Researcher: The target is an acylphosphatase from Actinomycetes: MTDESDVRGREVRGRDDGDRDDGGRDQGACTEKSQLVIWVTGQVQGVGFRWWVREQASALGLGGSASNLEDGSVEIVLEGTRSDCAEVLAKVQRGGAPGRVESAVHRWGPRTGATTFTVS

The starting minibinder is: MARKYFSPNDPVAVIKDGDREFEIYLYPVPGPKGRALNIRIKEKGKRLILTIKYAPENFSKELSKELLEEVYRLAREELRKRGFIR

Structure prediction before any mutation:
Amino acid sequence: MTDESDVRGREVRGRDDGDRDDGGRDQGACTEKSQLVIWVTGQVQGVGFRWWVREQASALGLGGSASNLEDGSVEIVLEGTRSDCAEVLAKVQRGGAPGRVESAVHRWGPRTGATTFTVS
Amino acid sequence: MARKYFSPNDPVAVIKDGDREFEIYLYPVPGPKGRALNIRIKEKGKRLILTIKYAPENFSKELSKELLEEVYRLAREELRKRGFIR
């Protein structure tokens, strides 16, 4: 179990283990309700970015929030299907929002039950 | 502490430079203090995979903003060092 430190370029399998069936998988993953938390850095405060995110999230019926953090980043919380949350993430990463996104890190998590999207 | 939100199928970041796009994945693995992370960098639509071992001094019990931002920085540094991005 000591397989770390493999920094390898160009060695490739066409698939990760994600598409290897573990013998318990069902079809619910894309339609299950999930939480996605995204932390965005760049020129993203004071430029209309949070309101743009609200627009994208509301168009897909997602709950959650977009909040300015003290370090200049924006925290986005999205609650809805994994595919809808991932779509908003892709839009953030694609760069059509006001301002300038320099990075967007994210994690999935359990829902808190948000049904509306707020900006703060 | 295996967090169910560590998934080999779910990237935690994407790095783009021009038309190149790199997905960043995290895998918990054994490490010198019992826990470490493999940072796996995969170029979207290509066969390139890079792996970086990352053993944070304070392994968080969850994926914090700070941990993920450090992962992002390490991945960018590796890609830049290898000439894949600016």

Modeller: Every structure and outcome here is a computer prediction, with no binding measured.

Researcher: The first round is K53N, on a binder strand. The lysine has no stable contact with the target.

Modeller: It ranks far worse than the start and cannot be placed reliably on the target. The contacts don't explain this.

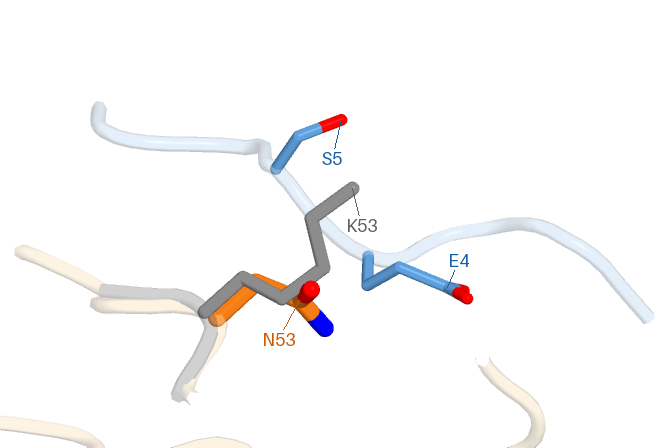
K53N overlaid on the earlier pose near target E4 and S5, with the old side chain gray, the new one orange and target residues blue. These views use one predicted model apiece and draw its polar contacts as dashes; the description keeps to bonds found in a majority of the models.

Researcher: What about K53Q/L68P? The binder's L68, in its first helix, rests against target W39 and V105.

Modeller: This is a far poorer predicted binder, again without a trustworthy pose. Proline tends to break helices, but position 53 could also be responsible.

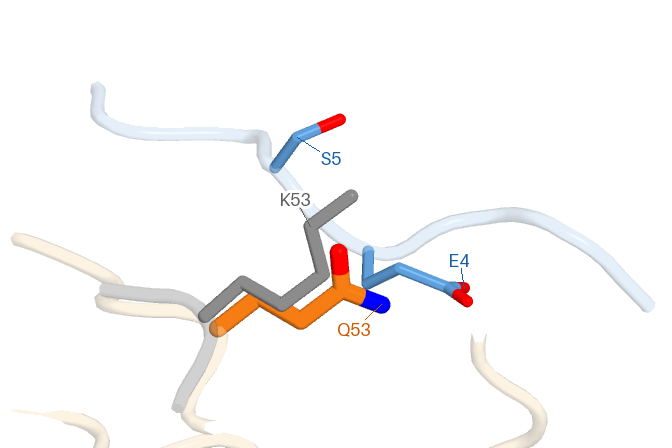
K53Q overlaid on the earlier pose, with target E4 and S5.

Researcher: Next is K16H/L68I. Besides that leucine, it replaces K16, which hydrogen-bonds from the binder's first strand to the backbone of target Q93.

Modeller: It ranks far worse, and its placement is uncertain. Histidine may not reach Q93, and beta-branched isoleucine suits helices less than leucine, but the effects can't be separated.

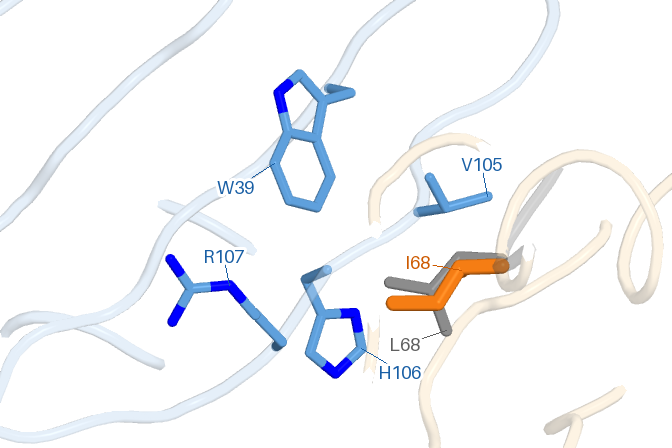
L68I with target W39, V105, H106 and R107.

Researcher: And V12S/R47F/K65H/Y72K? Binder V12 pairs backbones with target H106, while R47 has no regular partner. K65 lies against target W39 and L69 and forms a salt bridge with D71. Y72 covers target S103 and V105 and hydrogen-bonds to the E102 backbone.

Modeller: The modelled interaction gets far weaker, with no dependable pose. Losing the salt bridge and the aromatic ring together may be too much.

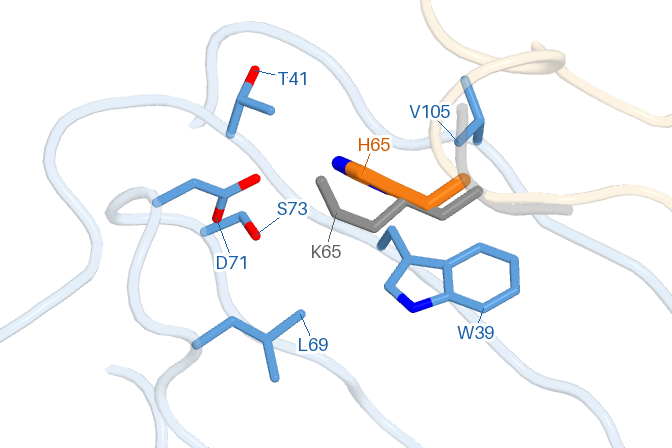
K65H overlaid on the earlier pose, with target W39, T41, L69, D71, S73 and V105.

Researcher: K4R/N9D/K53P/F84Y changes three loop residues and the strand lysine, none in steady touch with the target.

Modeller: It ranks far worse and finds no convincing position. Proline could disrupt the binder's strand, though every swap at 53 so far has accompanied this result.

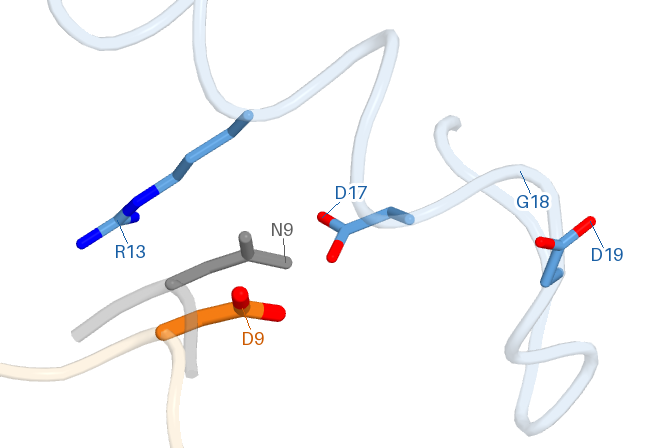
N9D with target R13, D17, G18 and D19.

Researcher: How about P8M/L50E? Neither the binder's loop proline nor its strand leucine consistently meets the target.

Modeller: That is a far poorer predicted binder, also lacking a reliable pose. A charge replacing leucine might destabilize the fold. The start remains the incumbent.

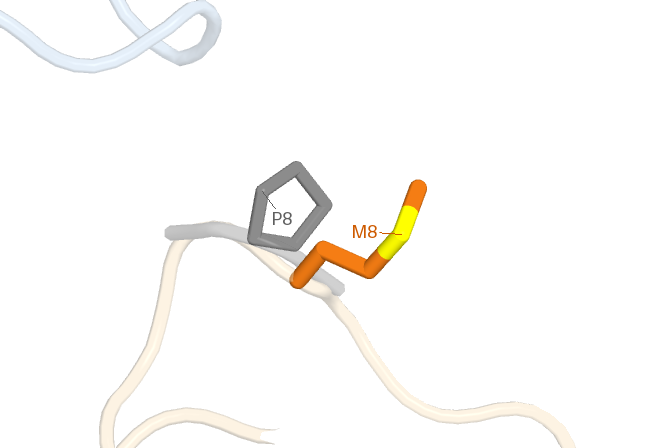
P8M overlaid on the earlier pose, with no target residue close enough to draw.

Researcher: Then M1Q, at the binder's N terminus, where methionine makes no lasting target contact.

Modeller: It ranks better and becomes the incumbent. Glutamine makes no lasting contact either. The pose moves, with binder Y5 leaving target G109 and binder V12 losing a hydrogen bond to H106. None of that explains the gain.

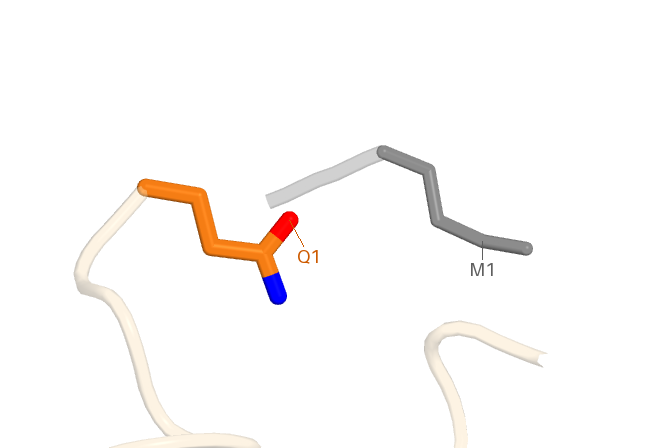
M1Q with the old binder overlaid on the new pose and no target residue close enough to draw.

Researcher: Now E69N. This glutamate on the binder's helix sits near target D71, another negative charge.

Modeller: The modelled interaction gets weaker. The binder repositions, and asparagine only grazes target T41, S103 and V105. Removing the repulsion is apparently not enough, perhaps because a small polar group covers this patch poorly.

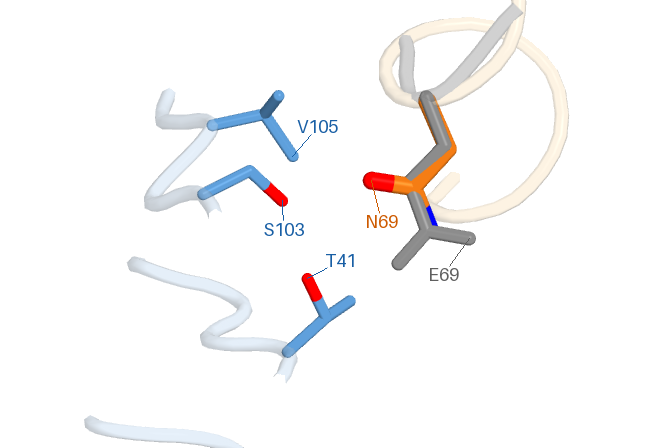
E69N with the old binder overlaid on the new pose, beside target T41, S103 and V105.

Researcher: What of E62I/K65R? Binder E62 is a loop residue without a steady partner, and K65 still touches target W39, L69 and D71.

Modeller: It ranks far worse. I62 finds no partner, while R65 keeps W39 and the D71 salt bridge, trading L69 for a hydrogen bond to target S73. In the altered pose binder V12 regains its bond to H106, but L63 comes off target R107. That loss may contribute, although the contacts give no clear cause.

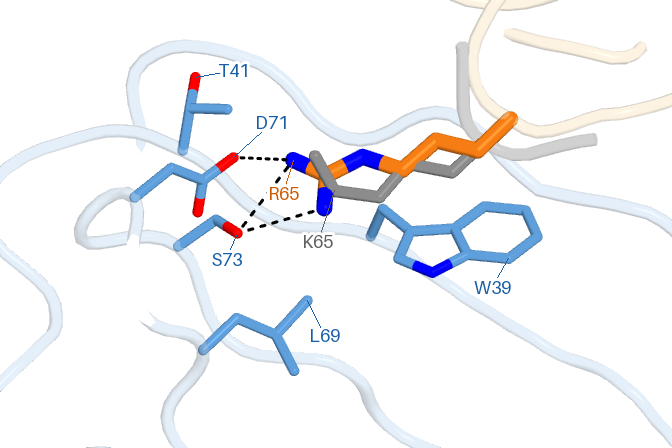
K65R with target W39, T41, L69, D71 and S73.

Researcher: The next round is E69F/Y72L, replacing the binder's glutamate near target D71 and its tyrosine against E102, S103 and V105.

Modeller: This is a better predicted binder and the new incumbent. F69 spreads across target W39, T41, S103 and V105, while L72 touches V105. As the pose adjusts, binder R76 hydrogen-bonds to S103 and A13 eases off V105. The ring probably buries surface that asparagine only skimmed, with leucine perhaps making room, but the credit belongs to the pair.

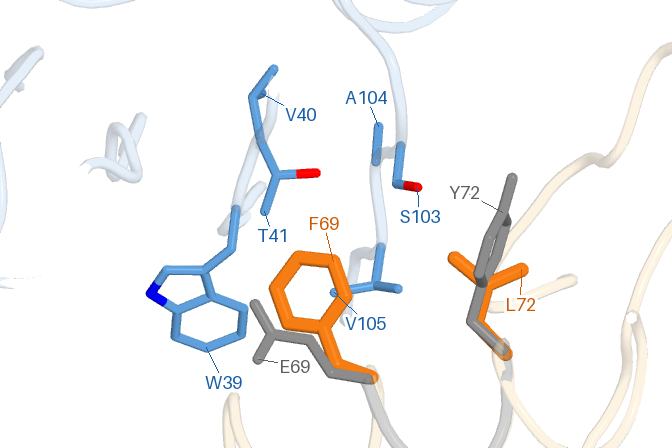
E69F/Y72L with the old binder overlaid on the new pose, beside target W39, V40, T41, S103, A104 and V105.

Researcher: Then A13G/K16I/E62I/K65R. Binder A13 brushes target A104, V105 and H106, and K16 bonds to the Q93 backbone. E62 remains unpartnered, with K65 against W39, L69 and D71.

Modeller: The modelled interaction gets stronger, so all four swaps carry forward. The binder resettles, pairing its I16 and V14 backbones with target E102 and A104. G13 still makes only light contact, I62 has none that lasts, and R65 holds W39 and D71. Isoleucine favors strands and glycine may allow a closer approach, so longer strand pairing is a plausible reason. E62I/K65R ranked far worse earlier, which suggests its effect depends on the other swaps present.

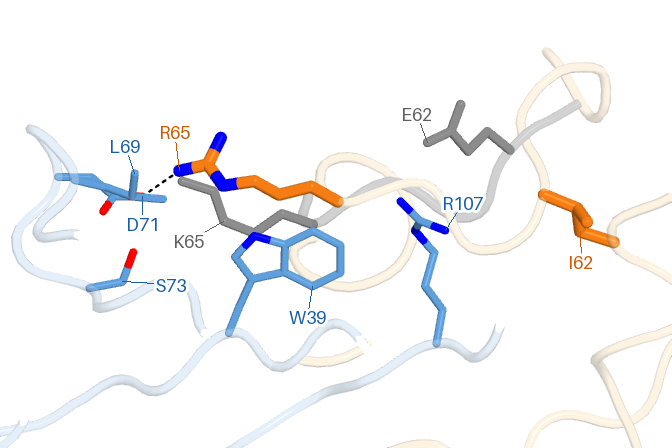
K65R and E62I with target W39, L69, D71, S73 and R107.

Researcher: What about L68E/L72V? Binder L68 lies on target W39 and V105, and L72 now on S103 and V105.

Modeller: It ranks far worse. E68 gains a salt bridge to target R107 but gives up W39, and V72 keeps only V105. The shifted binder also loses Y5's contacts with target G109 and P110, and L63's with R107. The salt bridge seemingly cannot repay the lost nonpolar packing.

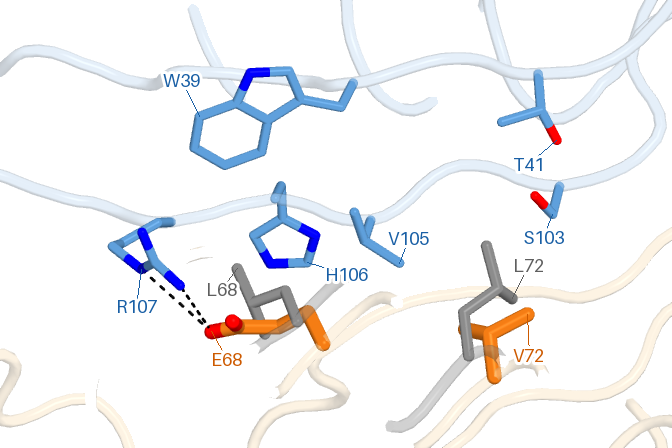
L68E/L72V with target W39, T41, S103, V105, H106 and R107.

Researcher: Next comes V14N/L63I/R65A/L72F. Binder V14 touches target Q93 and pairs with A104, and L63 leans on R107. R65 holds W39 and D71, while L72 covers S103 and V105.

Modeller: The result is a far poorer predicted binder. N14 keeps its contacts and adds a hydrogen bond to A104, and I63 bonds through its backbone to R107. However, A65 retains only W39 and F72 only V105, and the pose change pulls binder F69 off V105. The missing salt bridge and looser helix packing are likely contributors.

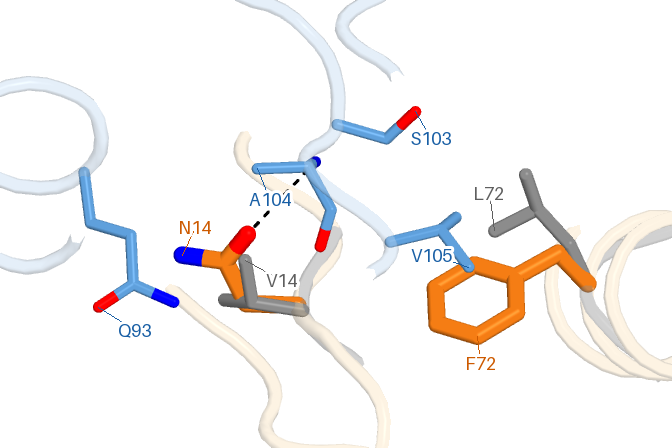
V14N and L72F with the old binder overlaid on the new pose, beside target Q93, S103, A104 and V105.

Researcher: And D10E/L63S/R65Y/L72F? Those three positions by the binder's helix change again, along with loop residue D10, which just grazes target R82.

Modeller: The modelled interaction gets far weaker. Y65 lies against target W39 and L69 and hydrogen-bonds to D71 and S73, while F72 keeps S103 and V105. But E10 and S63 have no stable partners, and binder Y5 slides from target W108, G109 and P110 onto R107. Losing those loop contacts and the salt bridge may outweigh the gains.

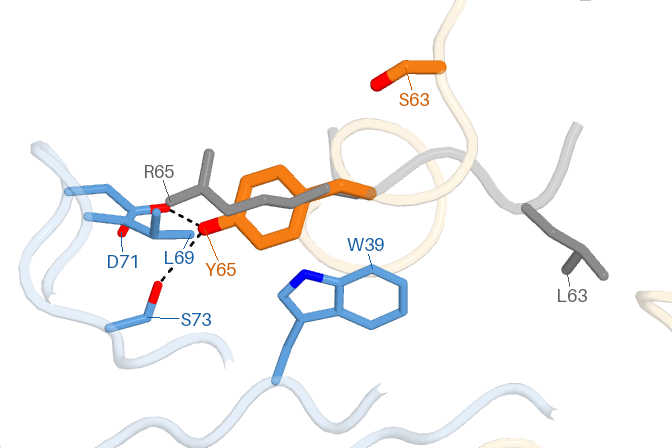
R65Y and L63S with the old binder overlaid on the new pose, beside target W39, L69, D71 and S73.

Researcher: Now V14D/I16K/L63R/L68Y. Binder V14 and I16 pair with target A104 and E102, L63 meets R107, and L68 sits on W39 and V105.

Modeller: It ranks far worse. Y68 extends its reach to target H106 and R107, but K16 and R63 lose contact, and D14 only hydrogen-bonds to Q93. The binder moves and the pairing with A104 and E102 disappears, plausibly because aspartate suits strands poorly. R63 may also be repelled by R107.

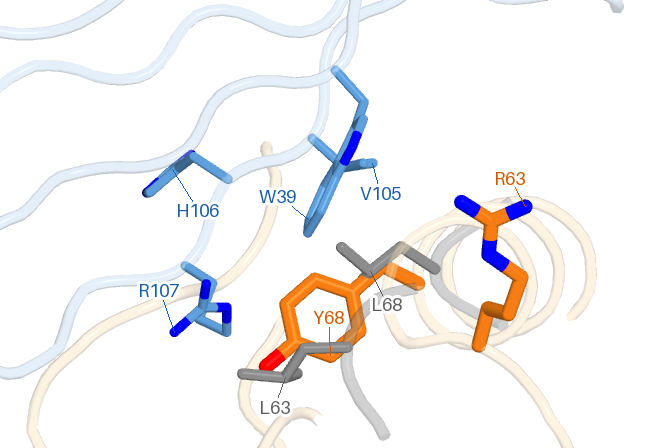
L68Y and L63R with the old binder overlaid on the new pose, beside target W39, V105, H106 and R107.

Researcher: What does V12I do? This binder valine hydrogen-bonds through its backbone to target H106.

Modeller: It ranks about the same, so the incumbent stays. Isoleucine keeps those bonds, presumably because both residues favor strands and the extra carbon adds no contact.

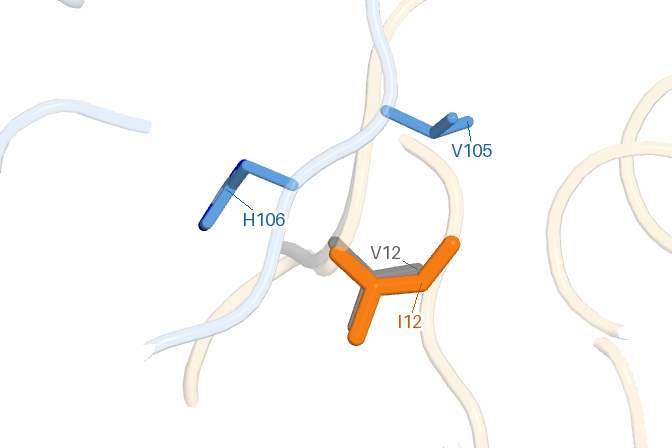
V12I with target V105 and H106.

Researcher: Which design is best overall?

Modeller: The one carrying M1Q/A13G/K16I/E62I/K65R/E69F/Y72L. It ranks far better than the start, and its interface is predicted with confidence.

Its sequence is: QARKYFSPNDPVGVIIDGDREFEIYLYPVPGPKGRALNIRIKEKGKRLILTIKYAPENFSKILSRELLFEVLRLAREELRKRGFIR

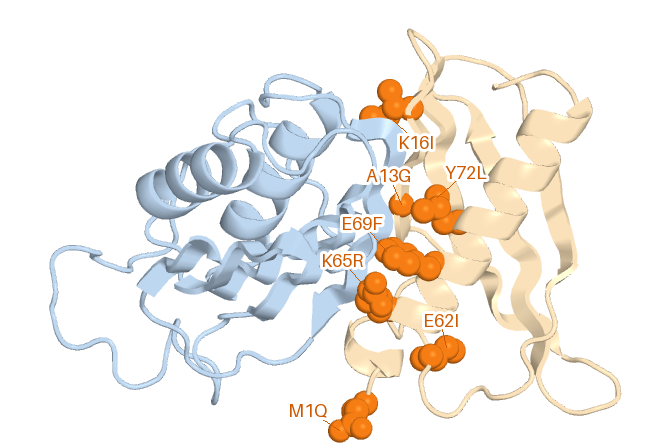
The final complex, with the target pale blue, the binder pale orange and side chains that differ from the start as orange spheres.

Researcher: So what does this target want from a binder?

Modeller: The predictions favor a strand that pairs with target E102, A104 and H106, using beta-branched residues at binder positions 16, 14 and 12. Alongside it, they favor a helix covering target W39, S103 and V105 with nonpolar side chains, here L68, F69 and L72. At the edges, binder R65 supplies a positive charge for target D71, R76 hydrogen-bonds to the E102 backbone, L63 rests on R107, and Y5 covers W108 through P110.

They disfavor a small polar residue at binder position 69, and designs that trade strand pairing, nonpolar packing or the D71 salt bridge for scattered new contacts. Most of this comes from combined swaps, so individual preferences are tentative. Even positions without steady target contact, such as the binder's K53, need care.